# Fitting a nanobody to a Frog virus 3 RNase III domain

How does a binder cover a greasy surface that has positive charges scattered through it? That is the problem at this site on the RNase III domain of putative ribonuclease 3 from Frog virus 3. Its helices display aromatic and aliphatic side chains beside arginine and lysine, whose charges are costly to bury without a partner.

The target sequence: AKSVKDKYIPVIVGRRDLWNKVFTPKSVNPDDNYEALEIVGDGVASYFFPSYFLKRFPQLNSPKGVKTVARLKIYYGSKKSFSSIADSLGFWKFIRSGPVPVNPSTRESLLEDTFEAFLGAVCMAVD

The starting nanobody: QVQLVESGGGLVQPGGSLRLSCAASRSVLSGSELGWYRQAPGKERESVASHFGPVVTIYADSVKGRFTISRDNAKNTVYLQMNSLKPEDTAVYYCTTFHIFLGLESWGQGTQVTVSS

The predicted pose of the binder on its target:
């Protein structure tokens, strides 16, 4: 089965307007950046992960599975999870940088926001 | 690409225990599922236990309470402790990793578990 990256990265690359926004933090361009896409992406993640796990593990689709699904949603929707996925996708080299130095905490937040913006861009491109 | 090697299978009497090990050639990416699947002759492969991050484990109903998945990150090793074994647990057991966003998937060669008198 195709991974999320194989299915959706080509879609976003073909939409240059969305691609550029996804990788532009507010600190780099306050008038045209990833913040609105990030809001959409947070919602997309909140839908996607529970849906994926309920399909994959049908036994969770019952009252006894609710706590497990909630914990999976929290884990995969965490800052650490989003930033790790974005880093593994190679997003760091595309994130536009401003004049302010980047430390490990700032790097993590930029990766997290960019991943959410990517999900938002996917939603806008396919809908 | 991660290579996975299972060990610890064998023949055991009903009610017995076995501990399966899965050695990974390197650290598995954060966010990856670490799982055990099994396949009995003439049946489809089925999930036995899946571990997602440090806090979530999902077991097949047929093994819940009897099997425990665990990991030792320092050794890049995943374990399946199987207690109170039954003849219906007889199968080839496979260790697997899968990352849903990157599509990285690896399977071990399998280790045979046979539960009979």
């Amino acid at each position: 089965a195709k991974s999320v990256k194989d299915k959706y990265i080509p879609v976003i690359v073909g939409r240059r307007d969305l691609w550029n926004k996804v990788f532009t933090p507010k600190s780099v361009n306050p008038d045209d950046n990833y913040e609105a896409l990030e809001i959409v992406g947070d919602g997309v993640a909140s839908y996607f992960f529970p849906s994926y796990f309920l399909k994959r593990f049908p036994q969770l689709n019952s009252p006894k599975g609710v706590k497990t699904v909630a914990r999976l949603k929290i884990y995969y929707g965490s800052k650490k999870s989003f930033s790790s996925i974005a880093d593994s996708l190679g997003f760091w080299k595309f994130i536009r940088s401003g004049p302010v130095p980047v430390n490990p905490s700032t790097r993590e937040s930029l990766l997290e926001d960019t991943f959410e913006a990517f999900l938002g861009a996917v939603c806008m491109a396919v809908d | 690409q991660v290579q996975l090697v299972e060990s610890g299978g064998g023949l055991v009497q009903p009610g017995g225990s076995l501990r399966l090990s899965c050695a990974a050639s390197r650290s598995v990416l954060s966010g990856s599922e670490l799982g055990w699947y099994r396949q009995a002759p003439g049946k489809e492969r089925e999930s036995v236990a899946s571990h997602f991050g440090p806090v979530v484990t999902i077991y097949a109903d047929s093994v819940k309470g009897r099997f425990t998945i665990s990991r030792d990150n320092a050794k890049n090793t995943v374990y399946l402790q199987m207690n109170s074994l039954k003849p219906e647990d007889t199968a080839v057991y496979y260790c697997t990793t899968f990352h849903i966003f990157l599509g990285l998937e690896s399977w071990g060669q399998g280790t045979q578990v046979t539960v009979s008198s």

Every structure and binding outcome here is computed, not measured. Residues are numbered sequentially along each chain, not by an antibody scheme. Each design is made from the baseline, the best design so far, and compared with it.

## CDR2, CDR3 and the target's central arginine

Q: Binder I58 in CDR2 rests against target F57, L60 and T68, while binder F98 in CDR3 grazes target Y52. What happens with I to F at position 58 and F to W at position 98?

A: Computed binding goes down, and the baseline stays. Position 58 loses target T68, W98 still only grazes target Y52, and binder F52 loses target L72 and Y76. Extra bulk may disturb nearby packing, though neither replacement can be blamed alone.

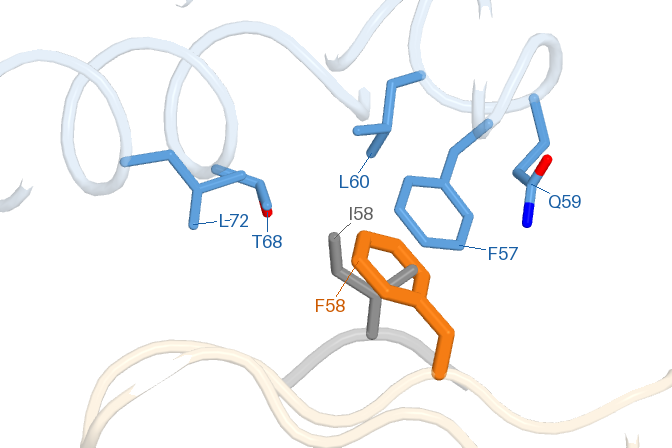
I to F at position 58 near target F57, L60 and T68, with the old side chain gray, the new one orange and target residues blue. The close-ups each come from a single predicted structure, whose polar contacts are dashed; the description keeps to bonds found in a majority of the models.

Q: Binder F98 sits at the fringe of target Y52. What about F to H at position 98?

A: This design comes out ahead in the prediction and becomes the baseline. H98 lightly touches target Y52 and R56, binder H99 gains target I85, and binder L102 loses target K5. A smaller, polar ring plausibly suits the neighboring hydroxyl and charge.

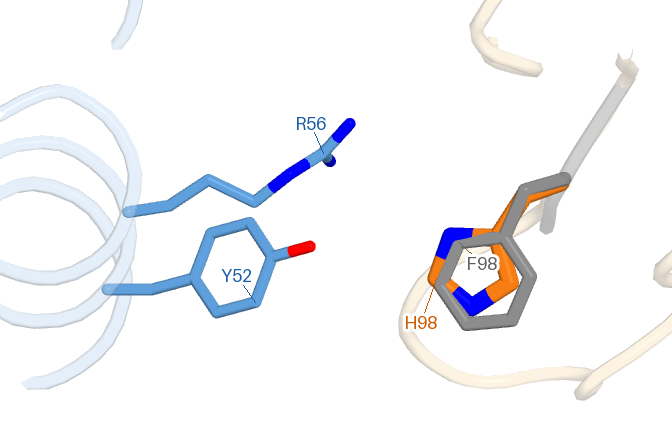
F to H at position 98, with target Y52 and R56.

Q: Binder E33 in CDR1 forms a salt bridge with target R56. What does E to S at position 33 do?

A: It is expected to hurt, so E33 stays. Serine hardly reaches the arginine and cannot balance its charge, which probably explains the loss.

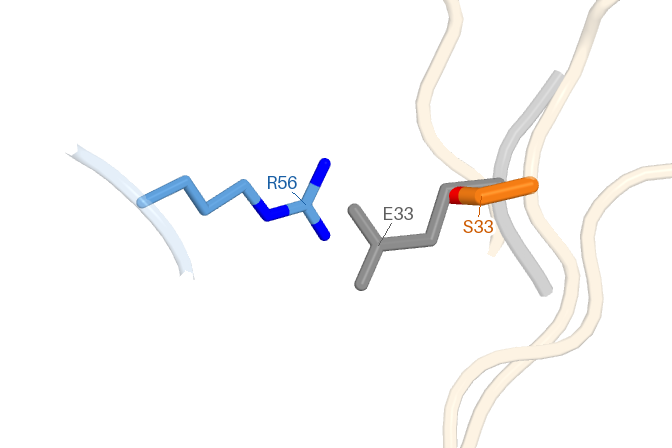
E to S at position 33, with target R56.

Q: Binder I58 now contacts target F57 and T68. How does I to V at position 58 fare?

A: The prediction holds about level, and I58 is retained. Valine touches target F57 and L60, while binder H99 loses target I85. The shorter branched chain appears sufficient for this patch.

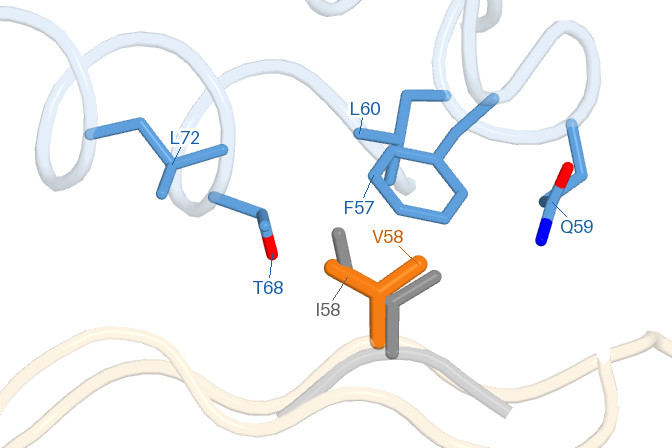
I to V at position 58, with target F57, L60 and T68.

## The aromatic patches

Q: Binder I100 in CDR3 lies against target F48, Y52 and F53. What follows from I to R at position 100?

A: The modelled interaction gets much weaker, and the replacement is dropped. Arginine keeps only target Y52. It likely gives up nonpolar packing while bringing a charge into a greasy cluster.

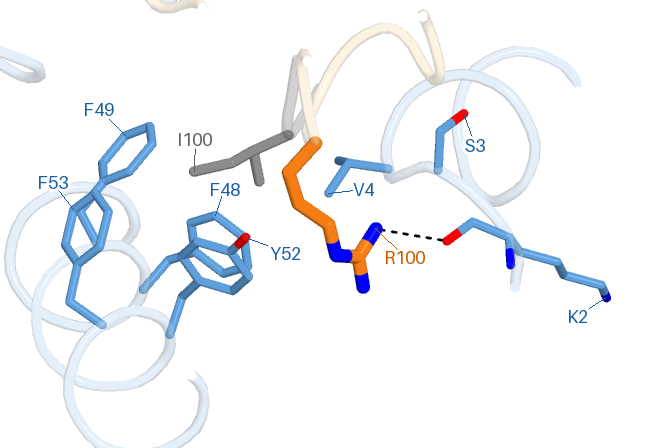
I to R at position 100, with target F48, Y52 and F53.

Q: In CDR2, binder P54 touches target Y75 and binder V56 touches target L72. What comes of P to G at position 54 with V to I at position 56?

A: Computed binding goes up, and both replacements enter the baseline. G54 has no lasting contact, and binder V55 loses its backbone hydrogen bond to target R71, but I56 spans target R71, L72 and Y75. Glycine's flexibility may let the larger isoleucine settle in, although their contributions cannot be separated.

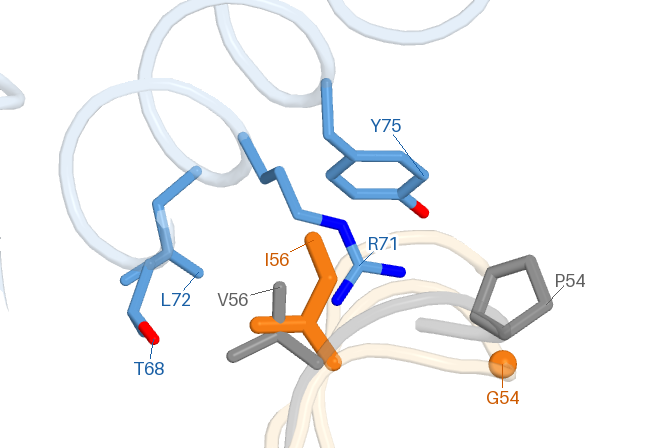
P to G at position 54 and V to I at position 56, with target R71, L72 and Y75.

Q: Binder F101 nestles among target V4, F48, F49, I85, F115 and L119, and its backbone hydrogen bonds to that of target K5. What about F to I at position 101?

A: Predicted binding is little changed, so F101 stays. Isolucine loses target F48 and L119 but keeps the other contacts, including the backbone bond, while binder I100 loses target F53. The pocket apparently does not require a ring.

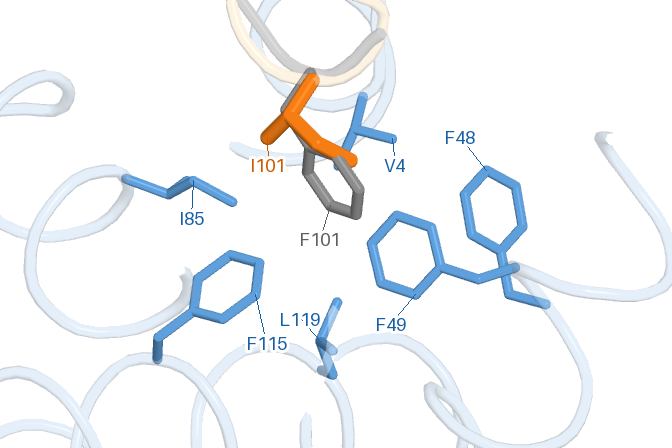
F to I at position 101, with target V4, F48, F49, I85, F115 and L119.

Q: Binder F52 in CDR2 meets target F53, F57, L72 and Y76. What does F to I at position 52 change?

A: The prediction is roughly a tie, and the baseline stands. Isolucine trades target F53 for Y75, binder S47 and S50 gain hydrogen bonds to target R56, and binder F101 loses target L119. These shifts may cancel out.

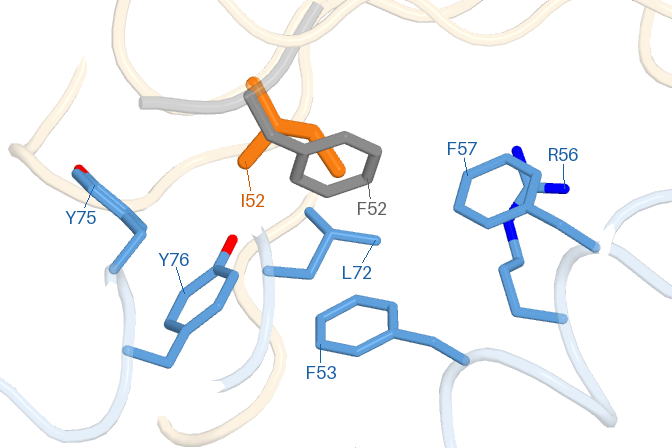
F to I at position 52, with target F53, F57, L72, Y75 and Y76.

## Around target F57 and the CDR3 pocket

Q: Binder S50 in CDR2 sits against target F57. How does S to R at position 50 fare?

A: It comes out far behind in the prediction and is discarded. Arginine still touches target F57, and binder V55 regains its bond to target R71, but the new charge lies close to target R56. Repulsion is the likely cause.

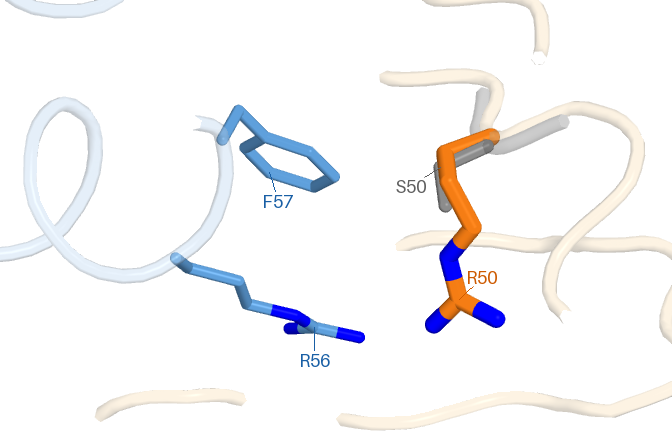
S to R at position 50, with target R56 and F57.

Q: Binder I58 leans on target F57 and L60, while binder F101 fills the pocket around target F49 and I85. What happens with I to H at position 58 and F to L at position 101?

A: Computed binding drops sharply, and neither is kept. The nanobody cannot be placed reliably on the target, so there are no trustworthy contacts to explain the result or single out either replacement.

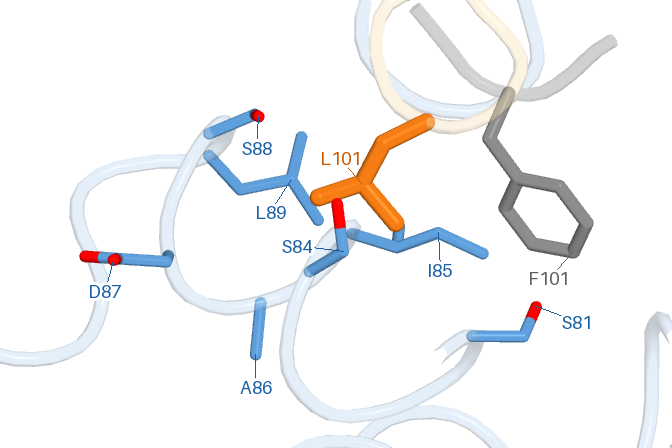
F to L at position 101, laid onto the earlier design's pose, with target S84, I85, S88 and L89.

Q: Binder S50 and I58 both touch target F57, and I58 also reaches target L60. What about S to G at position 50 with I to L at position 58?

A: The pair is expected to hurt, leaving the baseline in place. Leucine keeps the same partners, but glycine only brushes target R56 and F57, and the nanobody shifts. Binder S30 gains target S84 and I85, while binder G31 loses backbone hydrogen bonds to target Y75 and Y76, and binder I100 loses target F48. The shift may cost more than it returns, and either replacement could drive it.

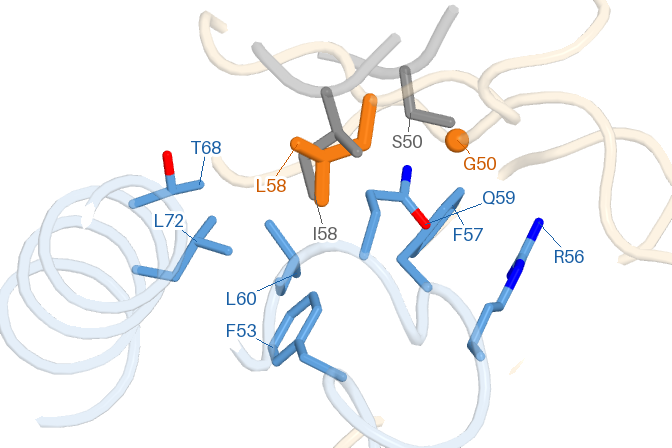
S to G at position 50 and I to L at position 58, with target R56, F57 and L60.

## CDR3 against the target's helices

Q: Binder L102 rests on target S88 and L89. What does L to F at position 102 bring?

A: The modelled interaction stays about as strong, and L102 remains. Phenylalanine adds target K5 and I85 and a backbone hydrogen bond to target S3. However, binder I100 and F101 lose target F53 and F48 respectively, which may offset the gains.

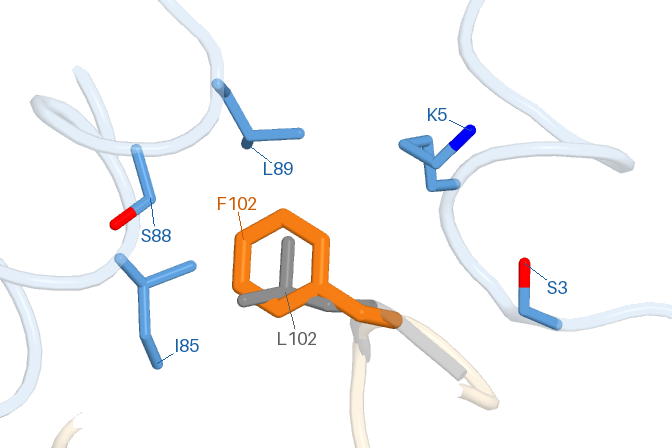
L to F at position 102, with target S3, K5, I85, S88 and L89.

Q: Binder I100 contacts the rings of target F48, Y52 and F53. What follows from I to P at position 100?

A: The modelled interaction gets stronger, and proline joins the baseline. It lies against target F49, Y52, F53 and Y76, while binder H98 gains a hydrogen bond to target Y52 and binder L102 reaches target I85. Proline's compact, nonpolar ring often fits aromatic faces, and its restricted backbone may also steady the loop.

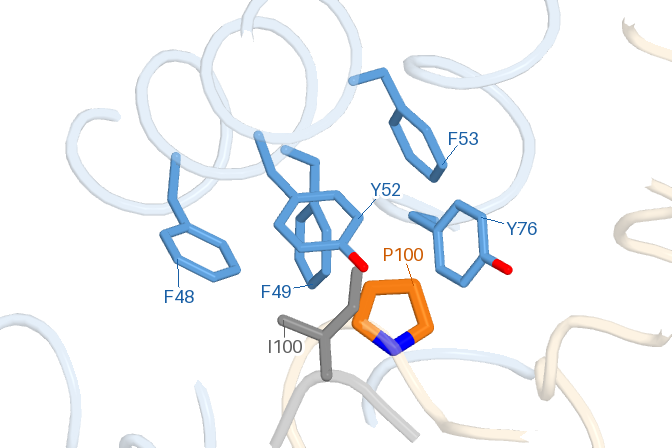
I to P at position 100, with target F48, F49, Y52, F53 and Y76.

Q: Binder H99 lies against target I85. How does H to R at position 99 fare?

A: It falls behind in the prediction, so H99 stays. Arginine hydrogen bonds to target S84 and S88 but gives up target I85. Those bonds compete with water and may not repay the lost packing.

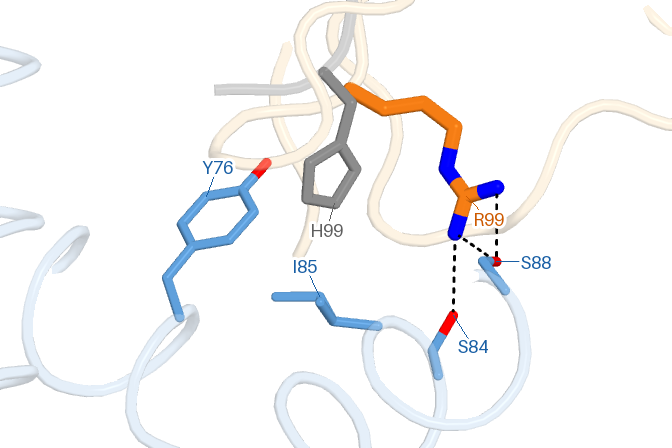
H to R at position 99, with target S84, I85 and S88.

Q: Binder L102 now covers target I85, S88 and L89. What about L to V at position 102?

A: Computed binding barely moves, and the baseline is unchanged. Valine touches target K5 and I85, binder L29 picks up target S88, and binder H98 loses its bond to target Y52. This position seems to accept nonpolar side chains of several sizes.

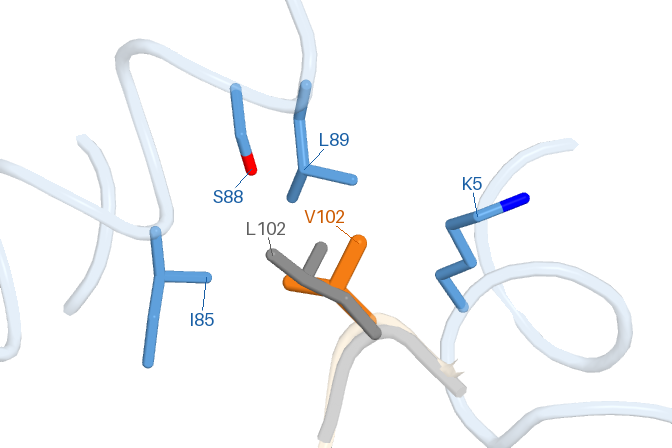
L to V at position 102, with target K5, I85, S88 and L89.

## The whole interface

The best design combines P to G at position 54, V to I at position 56, F to H at position 98 and I to P at position 100. It comes out far ahead of the start in the prediction, with a confidently modelled interface.

Its sequence: QVQLVESGGGLVQPGGSLRLSCAASRSVLSGSELGWYRQAPGKERESVASHFGGVITIYADSVKGRFTISRDNAKNTVYLQMNSLKPEDTAVYYCTTHHPFLGLESWGQGTQVTVSS

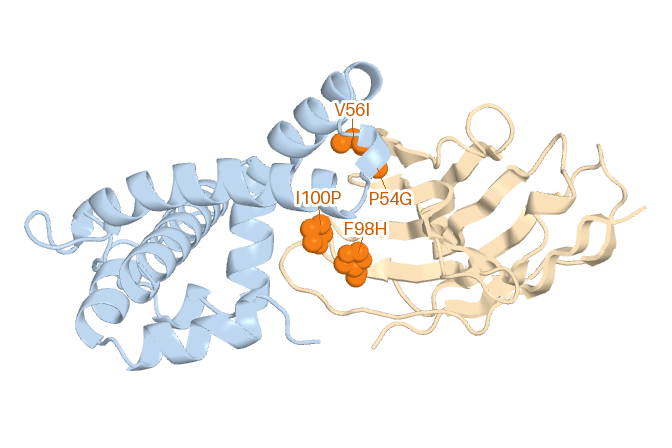
The final complex, with the target pale blue, the binder pale orange and side chains that differ from the start as orange spheres.

What does this target want from a binder? The predictions favor nonpolar side chains over its aromatic patches. In CDR3, that means proline at position 100 and phenylalanine or isoleucine at 101, with leucine, valine or phenylalanine at 102. In CDR2, it means phenylalanine or isoleucine at 52, isoleucine or valine at 58, and glycine at 54 paired with isoleucine at 56.

Around target R56, the predictions favor polar partners: binder E33 supplies a salt bridge, and binder Y37 and H98 supply hydrogen bonds in the final model. They argue against removing that negative charge, and against arginine at binder positions 50, 99 and 100, where it meets a like charge or gives up nonpolar packing.